# Binding a greasy patch ringed with charge

How do you grip a small hydrophobic patch when it is surrounded by acids? A binder has to cover the nonpolar surface, yet every carboxylate it takes out of water needs a new partner. That is our problem with the Immunity protein 30 domain-containing protein from Leptolyngbyaceae, and we approach it with an 81-residue minibinder. Every structure and binding outcome here is computed, and none is measured.

The target: MSSDSLIDLLEANRLMRSTDEVACFEQTLEQLAQYPDAADLPRLHLIFDDACEHPEVMFSLVHFLESFDVQQQVEAFVQVMPKMVNRAAEWTAILHSRMMNDEIARSVFEERSRFVKIPTAISIK

The starting binder: MREEALREAIRSLFRLIYHILISRRPPPDPRAELERYWDMPPRVVRRYLPGMSEEEIEELIEFVIDYFLENYPEEYLRAAR

This is the structural model for those sequences.
Amino acid sequence: MSSDSLIDLLEANRLMRSTDEVACFEQTLEQLAQYPDAADLPRLHLIFDDACEHPEVMFSLVHFLESFDVQQQVEAFVQVMPKMVNRAAEWTAILHSRMMNDEIARSVFEERSRFVKIPTAISIK
Amino acid sequence: MREEALREAIRSLFRLIYHILISRRPPPDPRAELERYWDMPPRVVRRYLPGMSEEEIEELIEFVIDYFLENYPEEYLRAAR
Repeated sequence: MSSDSLIDLLEANRLMRSTDEVACFEQTLEQLAQYPDAADLPRLHLIFDDACEHPEVMFSLVHFLESFDVQQQVEAFVQVMPKMVNRAAEWTAILHSRMMNDEIARSVFEERSRFVKIPTAISIK
Repeated sequence: MREEALREAIRSLFRLIYHILISRRPPPDPRAELERYWDMPPRVVRRYLPGMSEEEIEELIEFVIDYFLENYPEEYLRAAR
């Protein structure tokens, strides 16, 4: 099954409103993790949804994203964070906060976001 | 039934706390980091125990956090990155 098809399954099951959706999301993520492809990073970031009923399960996607090369993950995040906030402002803030815990990730974020409009969800007051 | 729901709530809370703290990008202050996610643990508890009061939810969460930190020494948390 292609990574595009697997990501479609993550999207379809992202709200986790049943045990079947939880199981499908977890199994699909395991399959993606067998052959990680950095080209998938922008689409993977867009899977997050604040309406997800199982944040402890959705957190596995955070760990999957963080397992990629830090520069690739942060660049993808910067690319799609303006779109992420449409339904995932909370998860966008979480990913950003976790980047700020790491000197390398923070440096990449600051460099790559220099000329990008920063969403309110992650703006410092 | 209540006992089973409580077990599921605790198990899910452990999973969430583990994910927050066990990281390639370890938080400098585990307690402060958990506070950034404070809206999530109550949602997990309410999913299994919807009649629990806010005070009871806070007590359960603090119990699980204290147990986690006592049984997963800071060195193990950092070494898991």

The target's patch includes P55, F59 and I94, with E26, E56, E66 and E90 around it. The binder presents two helices and the loop between them. Each variant is built on the best design so far, the baseline, and compared with it.

## The central patch and its rim

We begin with L16->D, I20->S, R24->K and Y37->F in the binder. The predicted binding verdict: greatly worsened. No reliable pose emerges, but in the baseline, binder L16, I20 and Y37 all lean on target F59. Putting polar groups there, one an acid beside target E56, is a plausible cause, though we cannot separate the mutations.

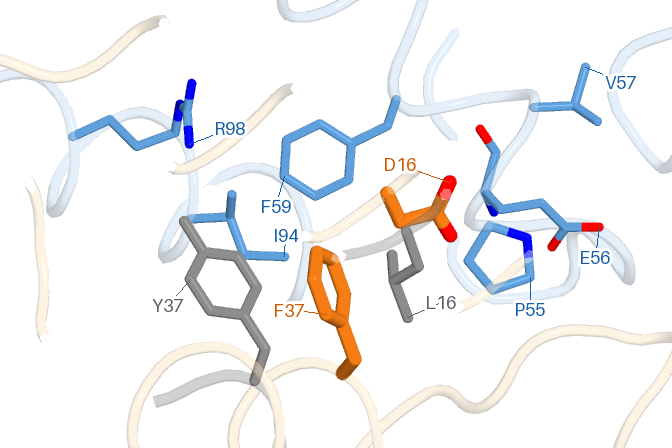
L16->D and Y37->F overlaid on the baseline pose near target E56, F59 and I94, with old side chains gray, new ones orange and target residues blue. Throughout, dashed lines are the polar contacts of just the one model drawn; the discussion ignores those that don't recur across predictions.

Next, R43->Y. There is reason to expect that it makes binding weaker. The arginine, on the binder's second helix, forms a salt bridge with target E90, whereas tyrosine rests against target E53 and P55. That packing, even with new loop contacts, apparently does not repay the lost charge pair.

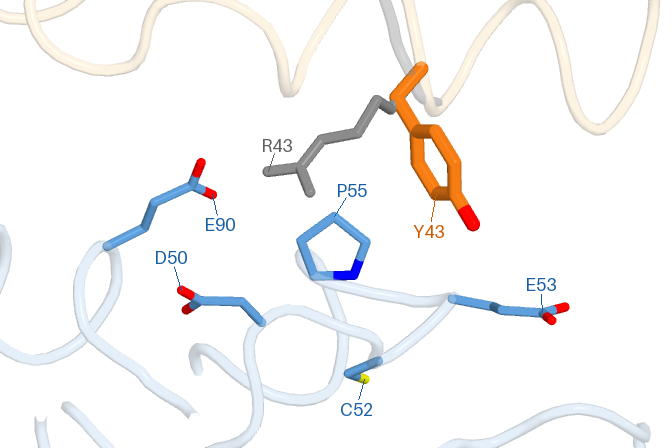
R43->Y with target E53, P55 and E90.

The bottom line on L16->A: far poorer predicted binding. Leucine reaches from the first helix to target E56 and F59, while alanine only grazes E56. Binder M40 also trades target I94 for F59. A methyl group is probably too small to fill this space.

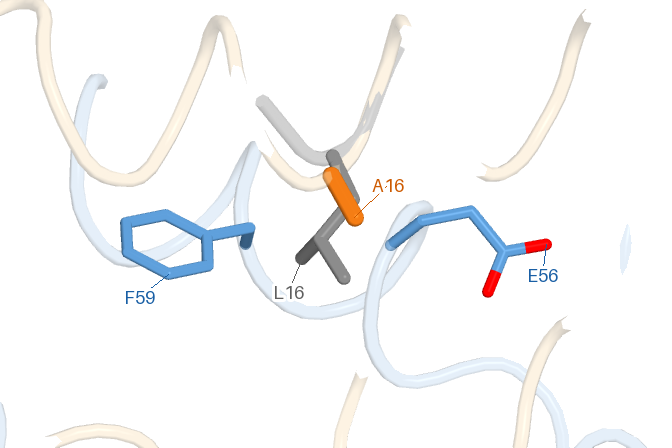
L16->A with target E56 and F59.

At the same position, L16->Y makes predicted binding weaker. The ring keeps leucine's partners and adds target P55, but binder R15 loses its hydrogen bond to the backbone of target E56. Extra bulk may be disturbing a neighbour.

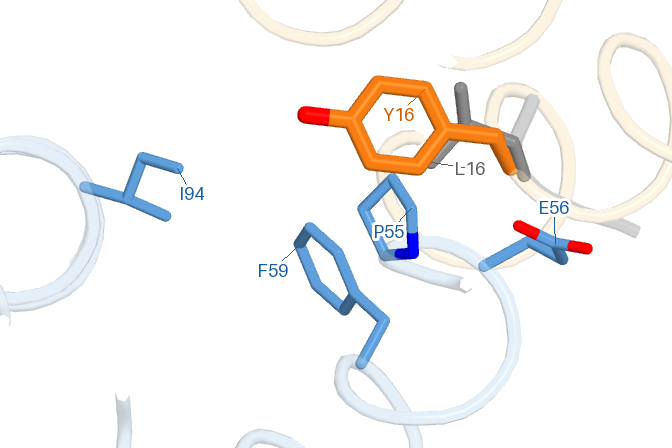
L16->Y with target P55, E56 and F59.

Now take L16->I, H19->D, Y37->V and R47->T together. Modelled binding by this variant trails the baseline by a wide margin. Isoleucine still covers the patch, but valine no longer reaches target F59, and threonine gives up arginine's hold on target H54 and its salt bridge to E56. Aspartate keeps a hydrogen bond to target H63 while bringing negative charge to an acidic surface. Any of these could contribute.

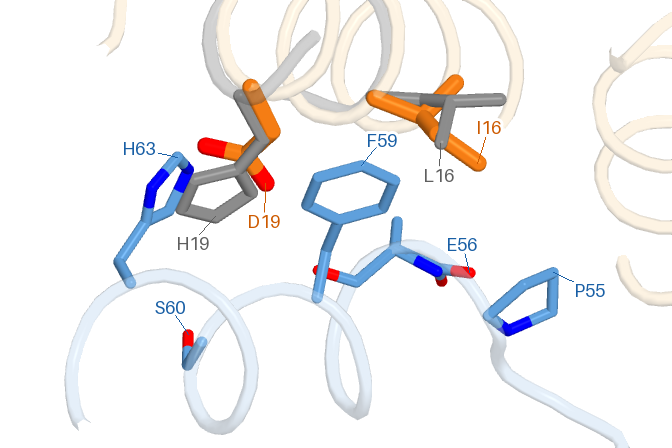
H19->D and L16->I with target E56, F59 and H63.

## The connecting loop

The computed verdict on R24->Q in the binder's loop: about steady. Arginine's hydrogen bond to the backbone of target E66 gives way to a glancing touch on E66 and S67. That bond seems to matter little here, and we keep the starting design.

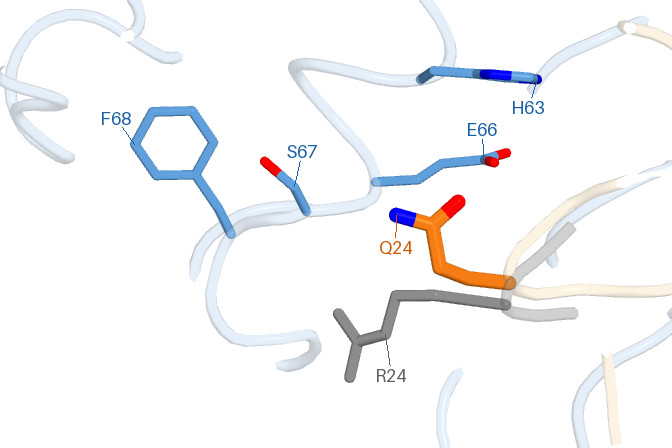
R24->Q with target E66 and S67.

Consider H19->Q, I22->G, R36->K and L77->R. We have reason to expect much weaker binding from this set. In the baseline, binder H19 engages target F59 and H63, binder I22 brushes that same histidine, and binder R36 hydrogen-bonds to target S97. Binder L77 has no lasting contact. The variant cannot be placed with confidence, so contacts cannot identify the cause.

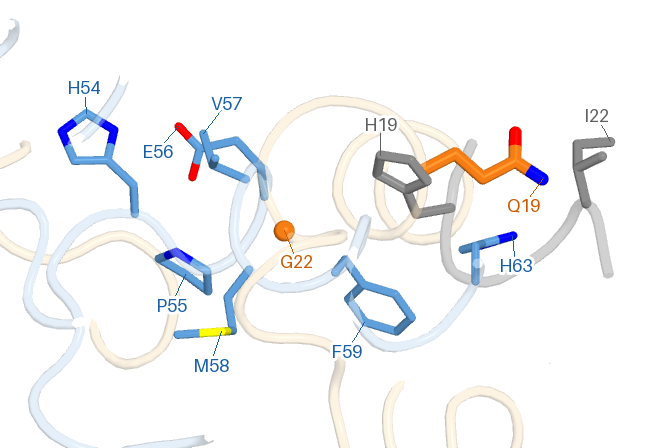
H19->Q and I22->G overlaid on the baseline pose near target F59 and H63.

The bottom line on R25->S: improved predicted binding. Arginine's salt bridge to target E66 and hydrogen bond to Q73 disappear, and serine hydrogen-bonds to target D102. Meanwhile, binder I22 settles against target H63, its backbone bonding to target H63 and R98. Perhaps the shorter side chain lets the loop sit closer. This variant becomes our baseline.

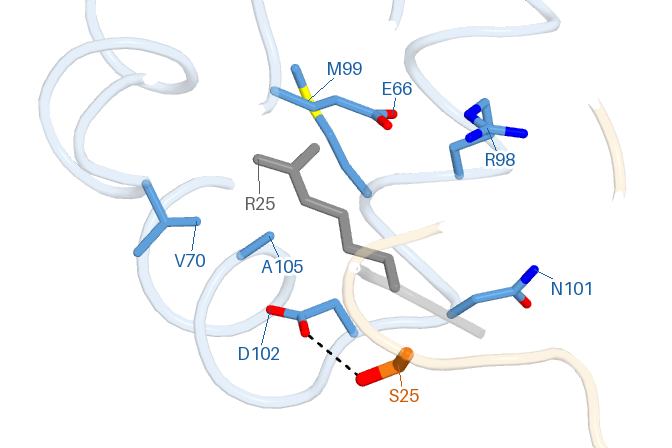
R25->S with target E66, R98 and D102.

## The faces of the two helices

Together, R36->Q, Y37->H, R47->K and I61->V make predicted binding weaker. Glutamine preserves the bond to target S97, and binder position 61, on the third helix, stays off the interface. Histidine retains target I94 but loses F59 and R98, while lysine pairs with target E53 instead of E56. Either change might be costly, but neither is isolated.

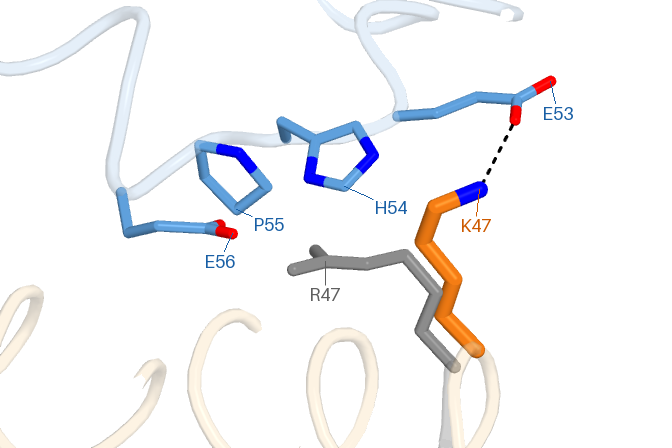
R47->K with target E53, H54 and E56.

With L16->Y, E33->T, M40->L and R47->N, computed binding falls far behind the baseline. Threonine drops the hydrogen bond to target N101, leucine lacks methionine's contact with target I94, and asparagine cannot form the salt bridge to target E56. As with L16->Y alone, binder R15 loses its bond to the target backbone. Binder Y37 also leaves target F59, so the damage may well be shared.

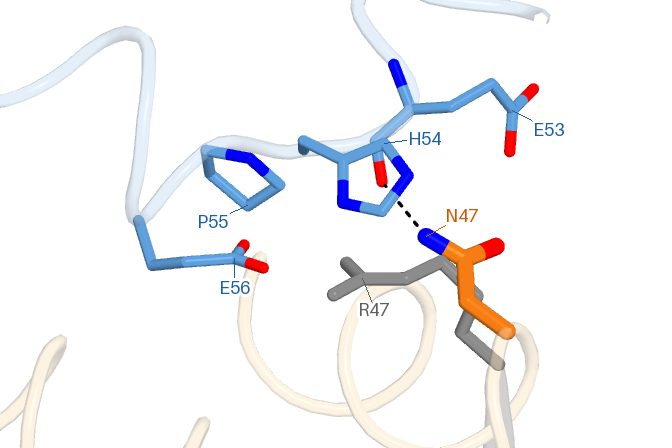
R47->N with target E53, H54 and E56.

The predicted verdict on R15->H, in the binder's first helix: worsened. Arginine pairs with target E26, lies along E56 and V57, and hydrogen-bonds to S60 and the E56 backbone. Histidine merely skims E56. Being shorter and mostly neutral, it presumably lacks both the reach and the charge for this job.

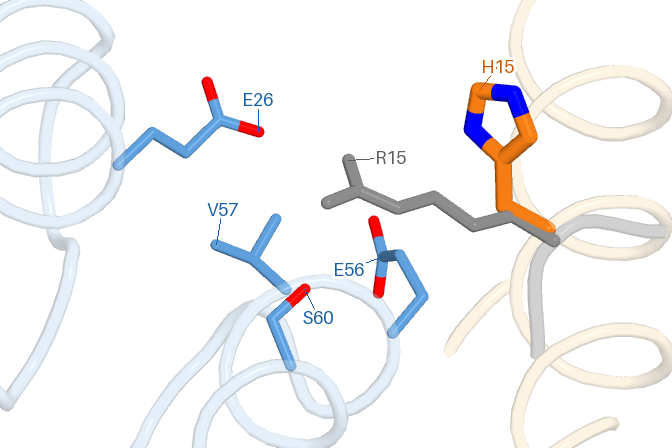
R15->H with target E26, E56, V57 and S60.

What about R15->L, I20->Q, M40->K and R47->V? There is reason to expect far weaker binding. We have no trustworthy pose, so we reason from the baseline. Greasy residues replace the arginines that pair with target E26 and E56, while polar ones replace side chains covering target P55, F59, W91 and I94. The chemistry looks mismatched on rim and patch alike.

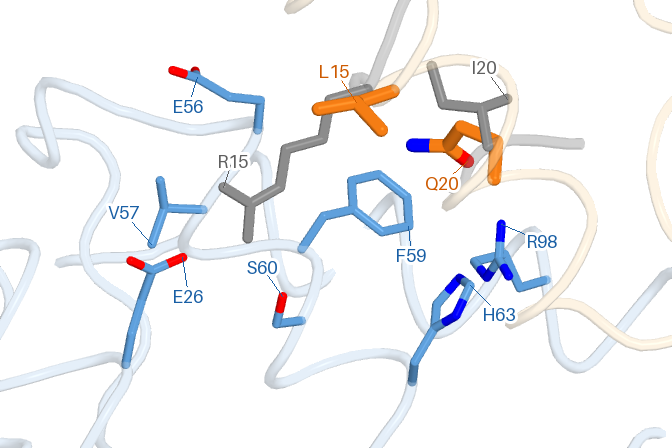
R15->L and I20->Q overlaid on the baseline pose near target E26, E56 and F59.

## The first helix, the loop and the outskirts

The bottom line on H19->N, I22->M, S25->R and R36->K: predicted binding is essentially unaffected. Asparagine adds a bond to the backbone of target E56, and methionine keeps the loop's backbone bonds to target H63 and R98. Arginine and lysine lose the hydrogen bonds to target D102 and S97, respectively. Gains and losses may cancel, and the loop can evidently make those backbone bonds without serine. The baseline stays.

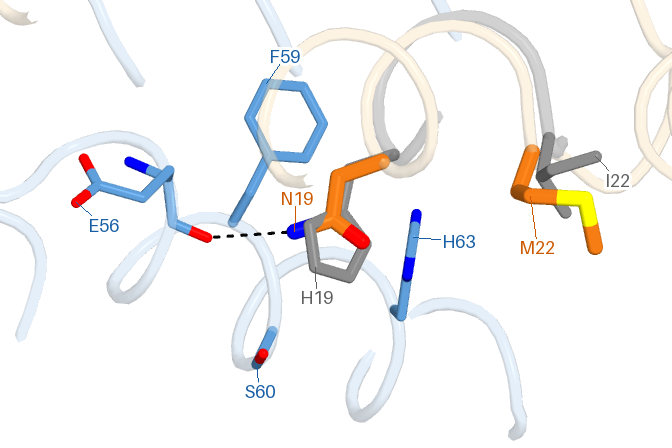
H19->N and I22->M with target E56, F59 and H63.

L16->S makes modelled binding much weaker. Serine loses target F59 and hardly meets E56, while binder S12 and R15 also lose contacts with that glutamate. As with alanine, a small side chain seems to leave the patch underfilled.

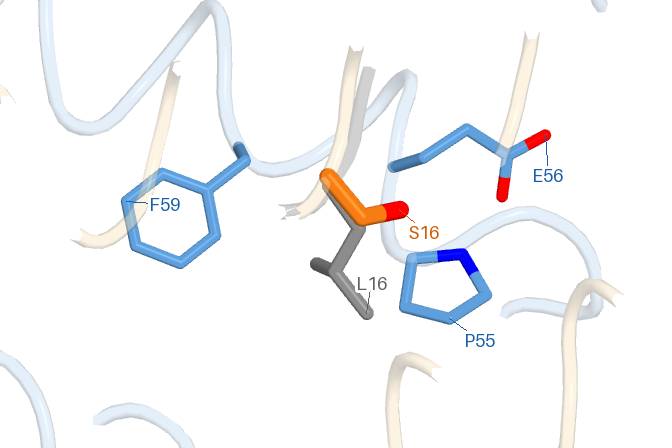
L16->S with target P55, E56 and F59.

Predicted binding by the P73->L variant resembles that of the baseline. This position lies in a loop toward the binder's C-terminus, where neither residue makes lasting contact with the target. The mutation is not carried forward.

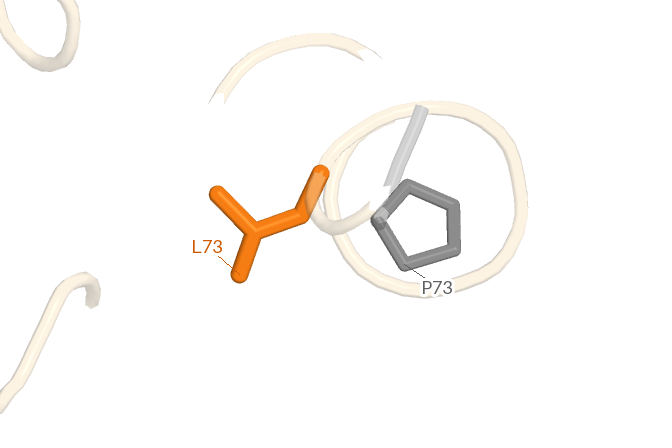
P73->L, with no target residue near enough to be drawn.

The computed verdict on S23->R in the binder's connecting loop: greatly worsened. Serine only lightly touches target E66 and R98, yet with arginine no dependable pose is found. Crowding, or repulsion from target R98, is possible, but the contacts do not settle it.

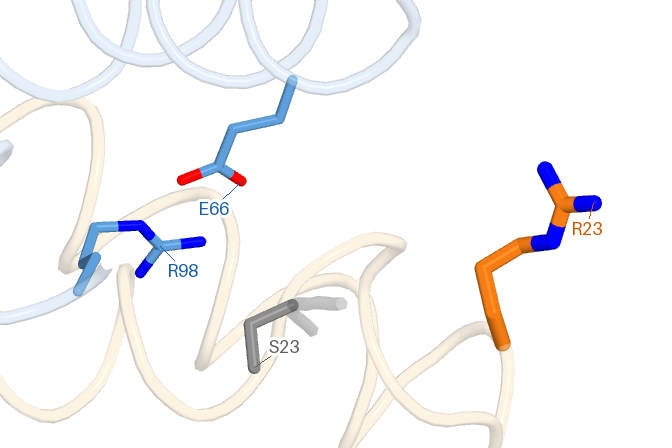
S23->R overlaid on the baseline pose near target E66 and R98.

Next, H19->G, on the first helix. There is reason to expect that it makes binding stronger. Histidine's packing against target F59 and H63 vanishes, the backbone hydrogen bond to H63 survives, and binder V44 loses touch with target P55. Those losses do not explain a gain, although removing the ring might relieve crowding. The glycine joins binder S25 in the baseline.

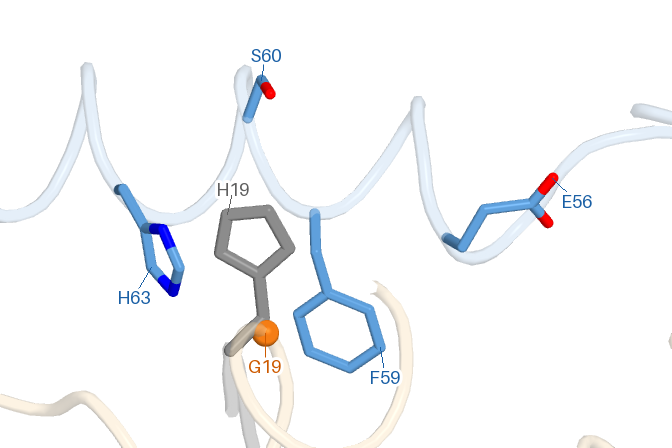
H19->G with target F59, S60 and H63.

The bottom line on I22->L, W38->R, I61->V and Y67->E: improved predicted binding. Leucine still rests on target H63 and keeps the backbone bond to target R98, though not the one to H63. Binder W38 only grazes target E90, and the new binder residues R38, V61 and E67 have no stable target contact. The interface offers no clear explanation, so the credit goes to the group, and all are kept.

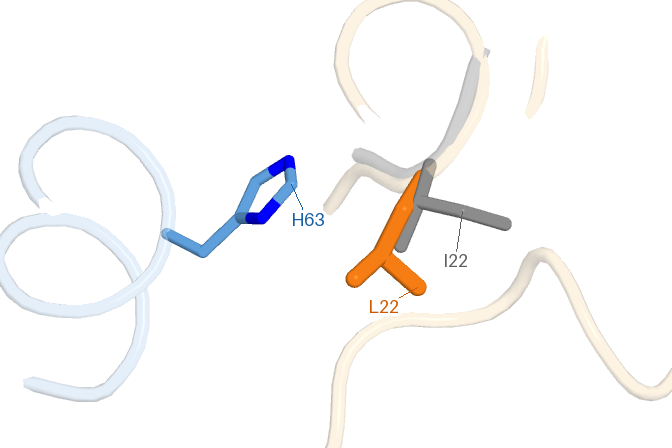
I22->L with target H63.

## The interface as a whole

That variant is our best overall, with far better predicted binding than the start. It carries H19->G, I22->L, R25->S, W38->R, I61->V and Y67->E, and its interface is modelled with confidence.

The final binder: MREEALREAIRSLFRLIYGILLSRSPPPDPRAELERYRDMPPRVVRRYLPGMSEEEIEELVEFVIDEFLENYPEEYLRAAR

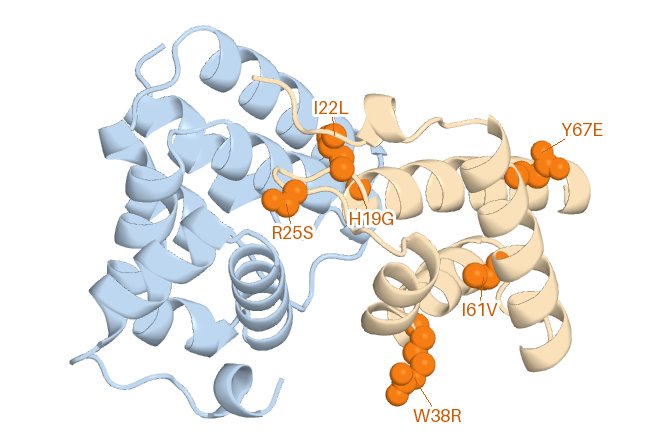
The whole final complex, with the target pale blue, the binder pale orange and side chains that differ from the start as orange spheres.

So what does this target want? At the centre, the predictions favor well-fitted hydrophobic side chains. Binder L16 is the clearest case: alanine and serine cost a great deal, and tyrosine also falls short. Binder I20 and Y37 help cover target F59, while binder M40 and V44 cover target P55, though none of these is tested alone.

On the rim, the predictions favor long, positive side chains: binder R15 for target E26, binder R43 for target E90 and, on evidence from combined mutations only, binder R47 for target E56. Near the loop, they favor glycine at binder position 19 and serine at 25, with the binder's backbone hydrogen-bonding to target H63 and R98.

They argue against polar residues over the patch, against removing those rim arginines, and against arginine at binder position 23. In short, the predictions favor a binder that fills the patch snugly, pairs with the acids beside its helices, and leaves its loop room to approach.